The target was a DUF4280 domain-containing protein from Hymenobacter.

Target sequence: MADRPSHEYIQAGALLQCDKGSLPCPLSVPPRTPTVGGQPWCNTNDRDPVVNRLNFGVCAVTQKACPATCQPTQWQNVQTSVDVAGRPALLDSSFIMCAVGGRLTFLTSGQLV

Starting nanobody, numbered sequentially along the chain: QVQLVESGGGPVEAGGSLRLSCAASGRTFSIIYMAWFRQAPGKEREFLSVLIWEVGRTSIADSVKGRFTMSRDPAKITVYLQMNGLKPEDTAVYYCAAARRPRFRRRYSPGFYDDWGQGTQVTVSS

The two are predicted to dock like this:
Amino acid sequence: MADRPSHEYIQAGALLQCDKGSLPCPLSVPPRTPTVGGQPWCNTNDRDPVVNRLNFGVCAVTQKACPATCQPTQWQNVQTSVDVAGRPALLDSSFIMCAVGGRLTFLTSGQLV
Amino acid sequence: QVQLVESGGGPVEAGGSLRLSCAASGRTFSIIYMAWFRQAPGKEREFLSVLIWEVGRTSIADSVKGRFTMSRDPAKITVYLQMNGLKPEDTAVYYCAAARRPRFRRRYSPGFYDDWGQGTQVTVSS
């Protein structure tokens, strides 16, 4: 049996990229369990520009600072069978669209091993 | 493309210390990970440590934990490998590597990395 493609769950400190932004952004999350290597896992609630400290620099669509205009929608391609503090876990392949027009994807999972 | 230049290798007595440096240049804004590997004659490249560039978090291989540490200087776009308590078994060519593409899993594998330095020789005598 050929090996299946593997994926990683996302933990705090994972780097996000917006395809309309100028800088990547570490995903900050509130304290919760479970943790991996001392960092909380992320879930589908981790889409709040204030709580999760989302800032992708200058937005190419608005020409303004991202935090002022950032409108994340819903995480896609999530692991519905894995619960993190009451919500589905995020995967390395998960993405979320910003209503302004940007696509947010992960550059790292936050895991080192 | 990112160019990597290692320095700081050389001969050292057993029990001694060395600090290796790896300076990055070129499209350095694209760096996601930096890592150290080593290769002794007749052996495969061995993973030593990895660092997430944006935040500076590191992990070190169990075989050298407690003796080696990795760090960075963001202003110089440089990573370091501090090696203490050196043994003859540490004799190898030490390589710096960078990953510029979003990849996941197997950060210990050489195939994970896109750019490599030329290597710097470390020779530990008895």

All structures and binding effects here were predicted by a model, and none was measured.

## Step 1

The predicted outcome of Ile52Leu+Arg106Tyr, compared with the starting design, was a loss. Binder Ile52 in CDR2 had rested on target Leu112, while binder Arg106 in CDR3 had no steady partner. The variant could not be placed reliably, so neither substitution could be singled out. The starting design remained the template, the best design so far.

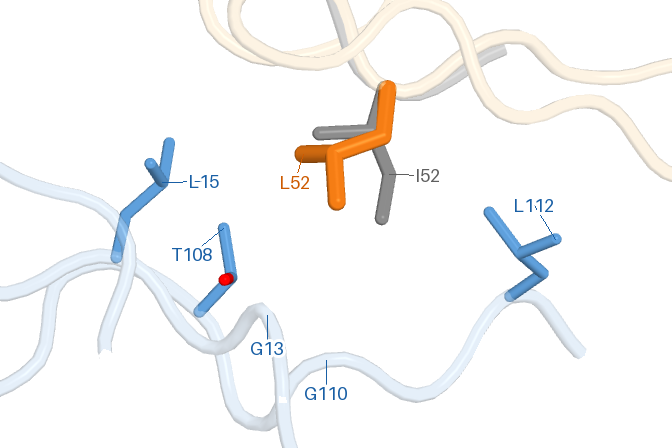
Ile52Leu near target Leu15, Thr108 and Leu112, with the old side chain gray, the new one orange and target residues blue. The close-ups each come from a single predicted structure, whose polar contacts are dashed; the text follows the consensus of the predictions, so the two can differ.

## Step 2

Val55Tyr+Arg57Pro was predicted to be strongly affinity-reducing. In CDR2, Val55 had lain against target Pro26, and Arg57 had hydrogen-bonded to the backbone of target Gly110 and touched Leu112. Proline cannot donate that bond and restricts the loop, which may explain why no credible complex emerged.

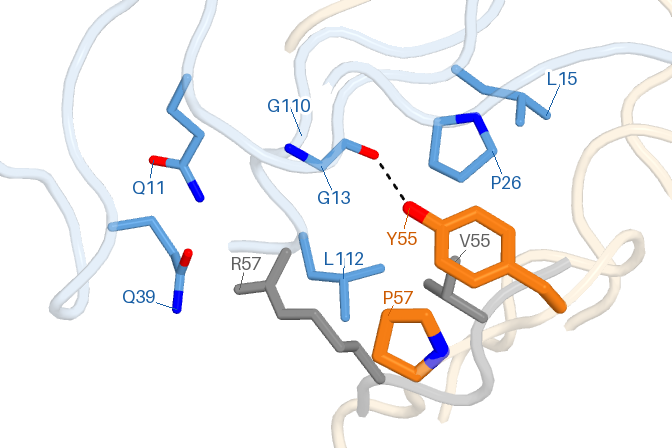
Val55Tyr+Arg57Pro near target Pro26, Gly110 and Leu112.

## Step 3

Introducing Pro102Ile+Tyr108Arg increased predicted affinity, and the variant became the template. Like the proline, binder Ile102 in CDR3 lay against target Leu107. Binder Arg108 grazed target Val113, whereas the tyrosine had made no lasting contact. These small differences did not clearly explain the gain.

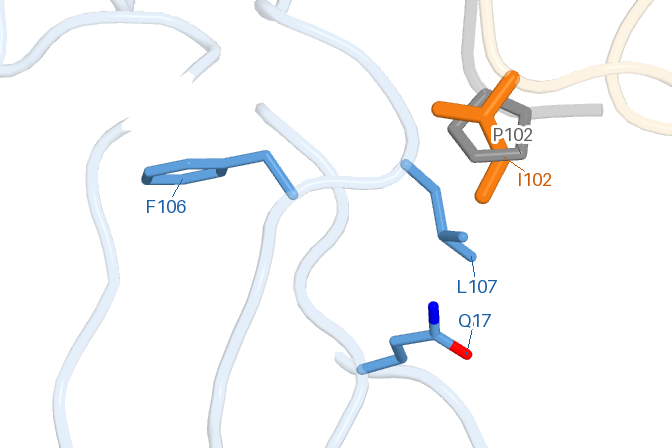
Pro102Ile near target Gln17, Phe106 and Leu107.

## Step 4

With Ile32Leu+Phe104Trp, binding was expected to be much poorer. Ile32 in CDR1 had only brushed target Leu107 and Thr108, but Phe104 in CDR3 had nestled among target Glu8, Asp92 and the stretch from Phe106 to Ser109. Both substitutions conserved the chemistry, yet the binding mode became uncertain, leaving the cause unclear.

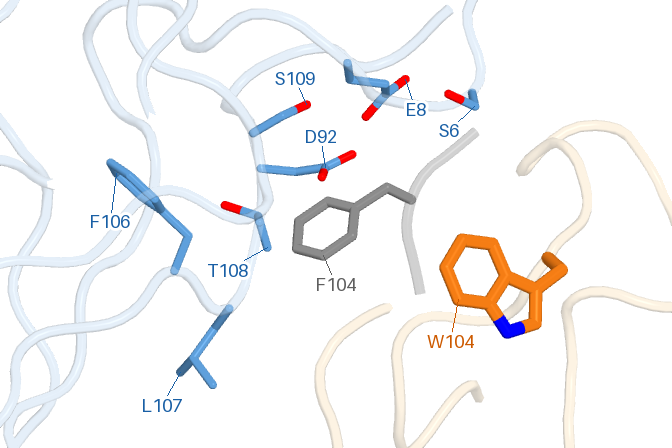
Phe104Trp, overlaid on the template's pose, near target Glu8, Asp92 and Phe106 through Ser109.

## Step 5

Against the template, Val55Gln+Arg105Tyr+Arg108Lys gave a large predicted loss. Binder Val55 had met target Pro26, Arg105 had lain along target Ser6 and Glu8, and Arg108 had skimmed target Val113. No dependable structure resulted. Removing a positive charge beside Glu8 was one plausible cause, and placing a polar amide against Pro26 was another.

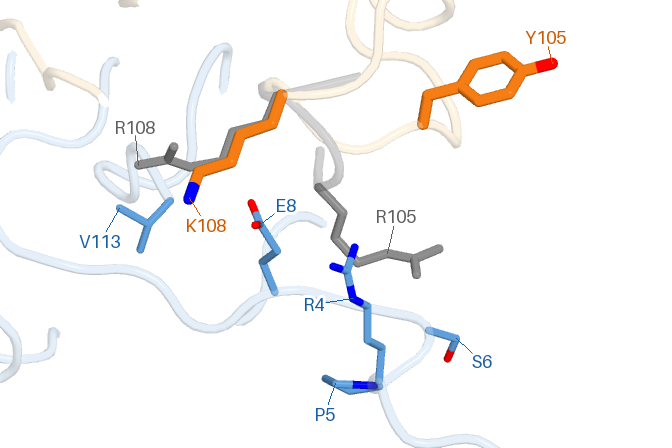
Arg105Tyr+Arg108Lys, overlaid on the template's pose, near target Ser6, Glu8 and Val113.

## Step 6

Glu54Ser+Arg57Tyr sharply weakened the modelled interaction. Binder Glu54 had leaned on target Leu15 and Pro24, which the shorter serine might not reach. Tyrosine was also unlikely to reproduce the bond from binder Arg57 to the target's Gly110 backbone, though the variant's own contacts could not be established.

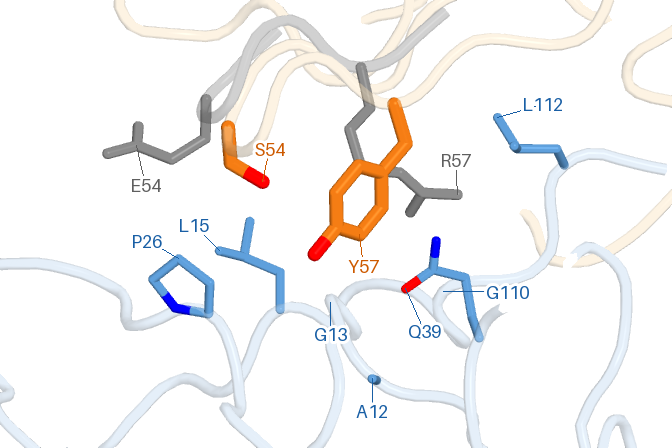
Glu54Ser+Arg57Tyr near target Leu15, Pro26, Gly110 and Leu112.

## Step 7

Introducing Ile52Val+Phe104Glu+Arg105Glu greatly decreased predicted affinity. Valine shortened a side chain that had touched target Leu15 and Leu112. The glutamates replaced the binder's ring near target Glu8 and Asp92 and its positive charge beside Glu8. Repulsion between acids probably contributed to the lack of a convincing complex.

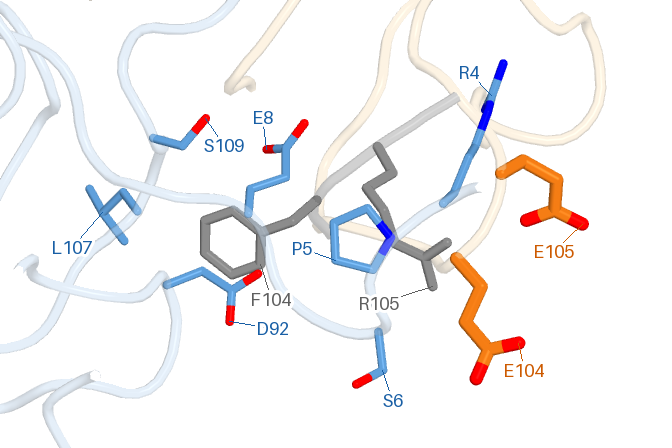
Phe104Glu+Arg105Glu, overlaid on the template's pose, near target Glu8, Asp92 and Leu107.

## Step 8

With Ile52Lys+Val55Thr, binding was likely to be far poorer, and the model found no reliable arrangement. Binder Ile52 and Val55 had covered nonpolar surface on target Leu15, Leu112 and Pro26. Burying a charge or a hydroxyl there would presumably shed water without supplying a compensating partner.

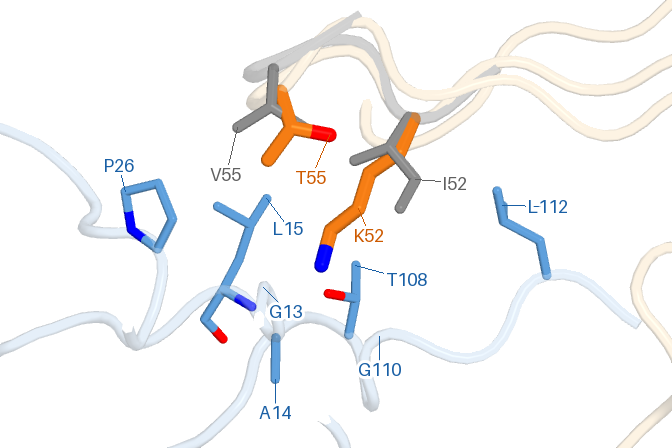
Ile52Lys+Val55Thr, overlaid on the template's pose, near target Leu15, Pro26 and Leu112.

## Step 9

The computed result of Val50Ser+Arg106Tyr+Arg107Gln was a large loss, with no trustworthy structure. Binder Val50 had grazed target Leu112, and Arg106 had sat near the like charge of target Arg4. Binder Arg107 had formed a salt bridge with target Glu8, bonded to the Gln111 backbone and touched Leu112. Neutral glutamine could not keep the salt bridge, a loss that may have outweighed any relief of repulsion.

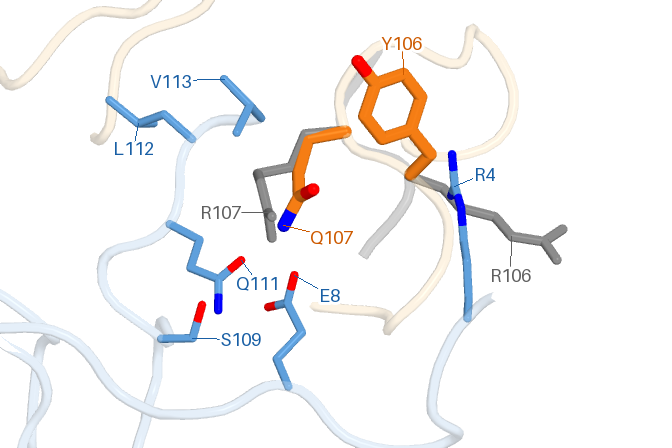
Arg106Tyr+Arg107Gln, overlaid on the template's pose, near target Arg4, Glu8, Gln111 and Leu112.

## Step 10

Ile52Leu+Arg105Gly was a strongly affinity-reducing change in the model, and its placement was unresolved. Leucine preserved the nonpolar character facing target Leu15 and Leu112. Glycine, however, removed the side chain lying along target Ser6 and Glu8 and may have loosened CDR3, making it the likelier cause.

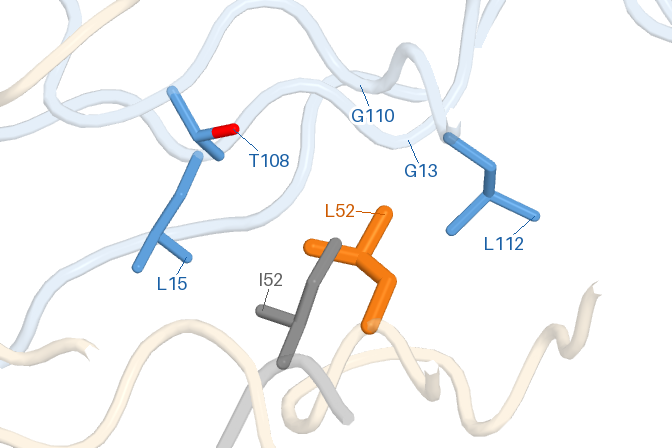
Ile52Leu near target Leu15, Thr108, Gly110 and Leu112.

## Step 11

Introducing Tyr33Ser+Arg105Gly markedly lowered predicted affinity. The ring of binder Tyr33 in CDR1 had rested on target Thr108, and Arg105 on target Ser6 and Glu8. Stripping away both large side chains probably left too little supporting surface, and no settled binding mode appeared.

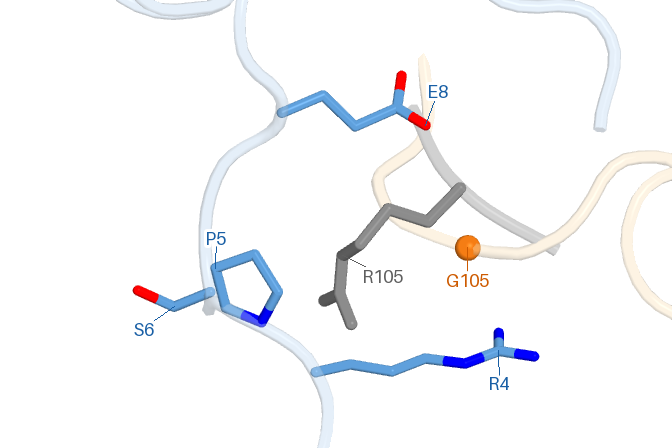
Arg105Gly, overlaid on the template's pose, near target Arg4, Pro5, Ser6 and Glu8.

## Step 12

With Ile32Leu+Arg57His+Thr58Ser, much weaker binding was expected. Binder Ile32 and Thr58 had made only glancing contacts, with target Leu107 and Thr108 and with Leu112, respectively. The new interface was indeterminate, but histidine may have been too short to replace the bond from binder Arg57 to target Gly110.

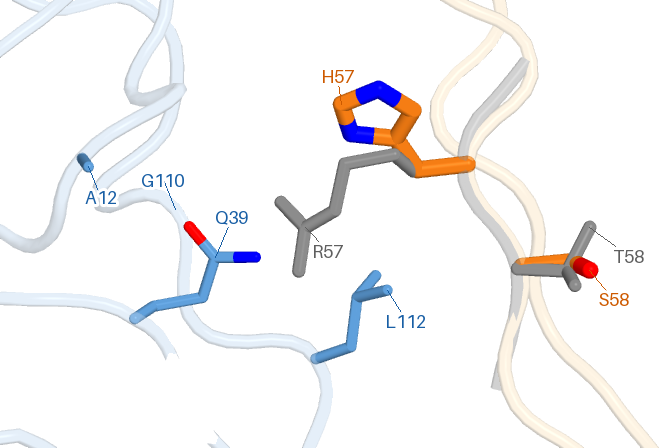
Arg57His+Thr58Ser, overlaid on the template's pose, near target Gln39, Gly110 and Leu112.

## Step 13

The predicted outcome of Ile32Leu+Ile52Leu+Ile102Pro was a large gain, and this variant became the template. Binder Leu32 settled against target Leu107 and Thr108, which isoleucine had only brushed. Binder Leu52 kept target Leu112 and exchanged Leu15 for Thr108 and Gly110, while the restored Pro102 still met target Leu107.

Nearby, binder Arg57 gained a hydrogen bond to the target's Ala12 backbone and contact with Gln39. Binder Glu54 moved from target Pro24 to Pro26, which Val55 left. Leucine branches farther from the backbone than isoleucine and may have seated the loops better. Each leucine had appeared in losing variants, however, so the benefit seemed to depend on the combination.

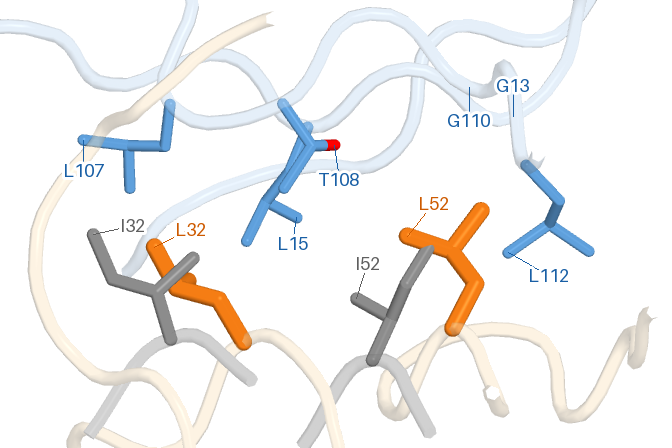
Ile32Leu+Ile52Leu near target Leu107, Thr108, Gly110 and Leu112.

## Step 14

Tyr33Phe+Leu51Phe+Leu52Lys was predicted to reduce affinity severely and yielded no credible complex. Binder Tyr33 had touched target Thr108 and Leu112, and Leu51 had skimmed Leu112. Lysine put a charge where binder Leu52 had fitted against target Thr108, Gly110 and Leu112, a likely mismatch, as in step 8.

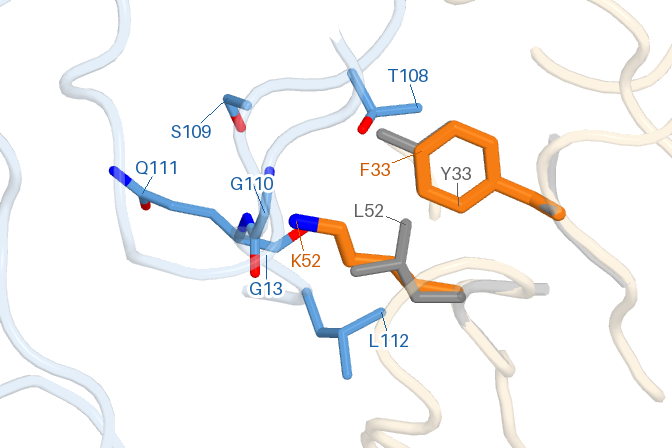
Tyr33Phe+Leu52Lys, overlaid on the template's pose, near target Thr108, Gly110 and Leu112.

## Step 15

Introducing Thr58Tyr+Phe104Trp raised predicted affinity, and both substitutions entered the template. Binder Tyr58, like threonine, only grazed target Leu112. Trp104 kept the phenylalanine's partners, target Glu8, Asp92 and Phe106 through Ser109. Binder Val55 regained target Pro26, while Arg105 lost contact with target Pro5 and a bond to the Ser6 backbone.

The larger ring may have filled its site more fully, but its contribution was not isolated. Tryptophan had also been part of the loss in step 4, so any benefit probably depended on the surrounding residues.

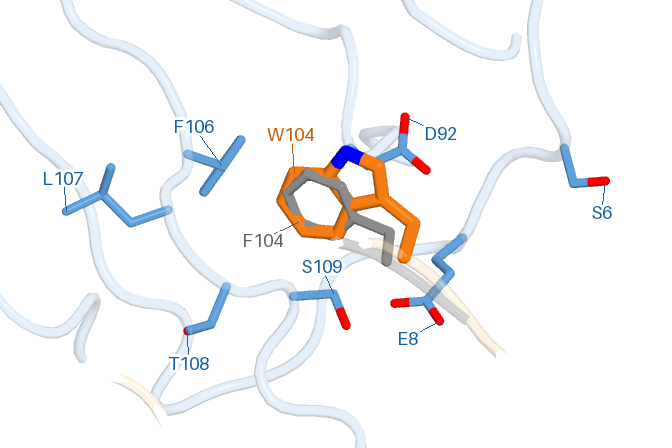
Phe104Trp near target Glu8, Asp92 and Phe106 through Ser109.

## Step 16

With Leu32Tyr+Pro102Asp, binding was expected to be far poorer. Binder Tyr32 retained target Leu107 and Thr108 and reached Leu15. Binder Asp102 left target Leu107 for Thr108 and came close to the like charge of Glu8. Binder Tyr33 and Arg107 gained hydrogen bonds to the target's Gln111 backbone and Ser109, respectively, but Leu52 lost target Leu112. Repulsion and lost nonpolar contact apparently outweighed the new bonds.

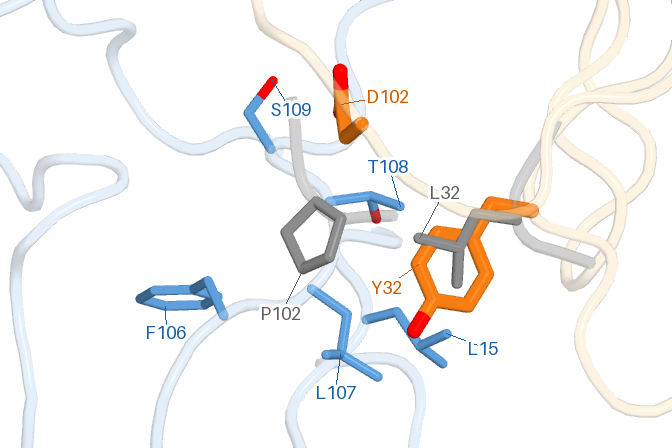
Leu32Tyr+Pro102Asp near target Leu15, Leu107 and Thr108.

## Step 17

Relative to the template, Tyr33Trp+Leu51Phe gave a large computed loss. Binder Trp33 added target Leu112 to the tyrosine's contact with Thr108, while Phe51 lacked the leucine's slight touch on Leu112. Binder Val55 gained target Gly13 and Arg107 bonded to the Leu112 backbone, but Leu52 again lost Leu112. The bulkier rings may have displaced Leu52 from a better fit.

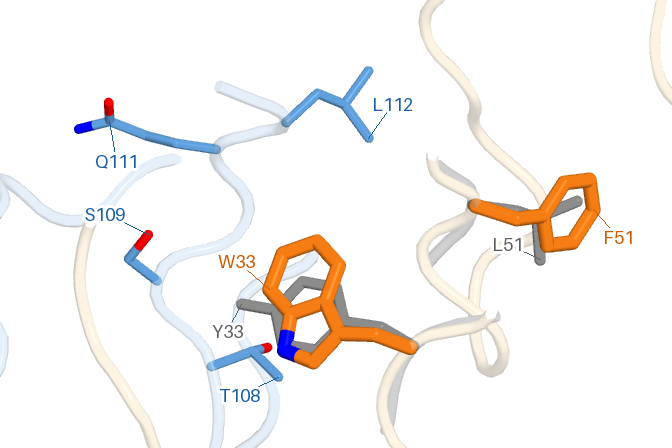
Tyr33Trp+Leu51Phe near target Thr108, Gln111 and Leu112.

## Step 18

Leu52Lys+Tyr58Thr+Trp104Phe was strongly affinity-reducing in the prediction, with no reliable placement. The reversions at binder positions 58 and 104 undid step 15, so the variant differed from the step 13 design only by Lys52. Since that design had formed a defined complex, the comparison pointed to the lysine, whose charge presumably did not suit target Thr108, Gly110 and Leu112.

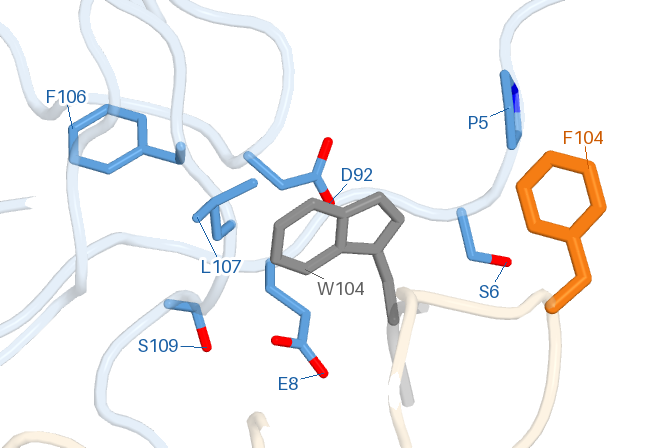
Trp104Phe, overlaid on the template's pose, near target Glu8, Asp92, Phe106 and Leu107.

## The final design

The best design was the step 15 template, which carried Ile32Leu+Ile52Leu+Thr58Tyr+Phe104Trp+Tyr108Arg. It was predicted to bind far better than the starting nanobody, and its interface was modelled with confidence.

Final sequence: QVQLVESGGGPVEAGGSLRLSCAASGRTFSILYMAWFRQAPGKEREFLSVLLWEVGRYSIADSVKGRFTMSRDPAKITVYLQMNGLKPEDTAVYYCAAARRPRWRRRRSPGFYDDWGQGTQVTVSS

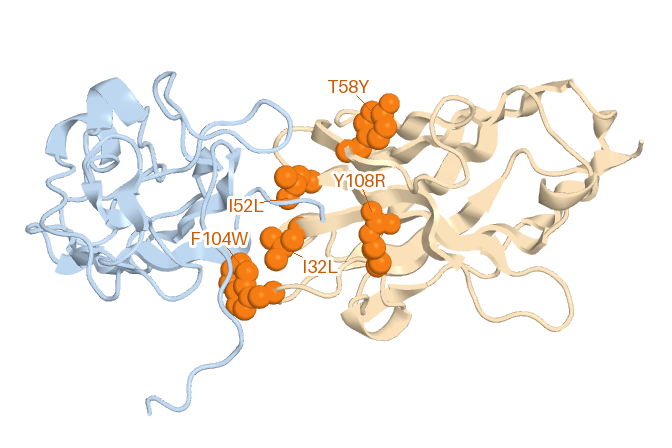
The final complex, with the target pale blue, the binder pale orange and the side chains that differ from the start as orange spheres.

## What the target wanted

The predictions favored close nonpolar packing along the target's stretch from Phe106 to Leu112. On the binder, this meant an aromatic ring at 104, Leu32 and Pro102 against target Leu107, Tyr33 on target Thr108, and Leu52 against target Thr108, Gly110 and Leu112. Binder Glu54 and Val55 covered the adjoining patch at target Leu15 and Pro26.

They also favored keeping the binder's arginines at 57, to bond with the backbone of target Ala12 and Gly110, and at 105 and 107, beside target Glu8, where Arg107 formed a salt bridge. Binder Tyr58 and Arg108 accompanied gains but had little direct contact.

The predictions disfavored lysine at binder position 52, acids near target Glu8, and variants that replaced those interface arginines or enlarged positions 32, 33 or 51. Because substitutions were made in groups, most of these preferences were inferences, and even the favored Leu32, Leu52 and Trp104 appeared in gains only in particular combinations.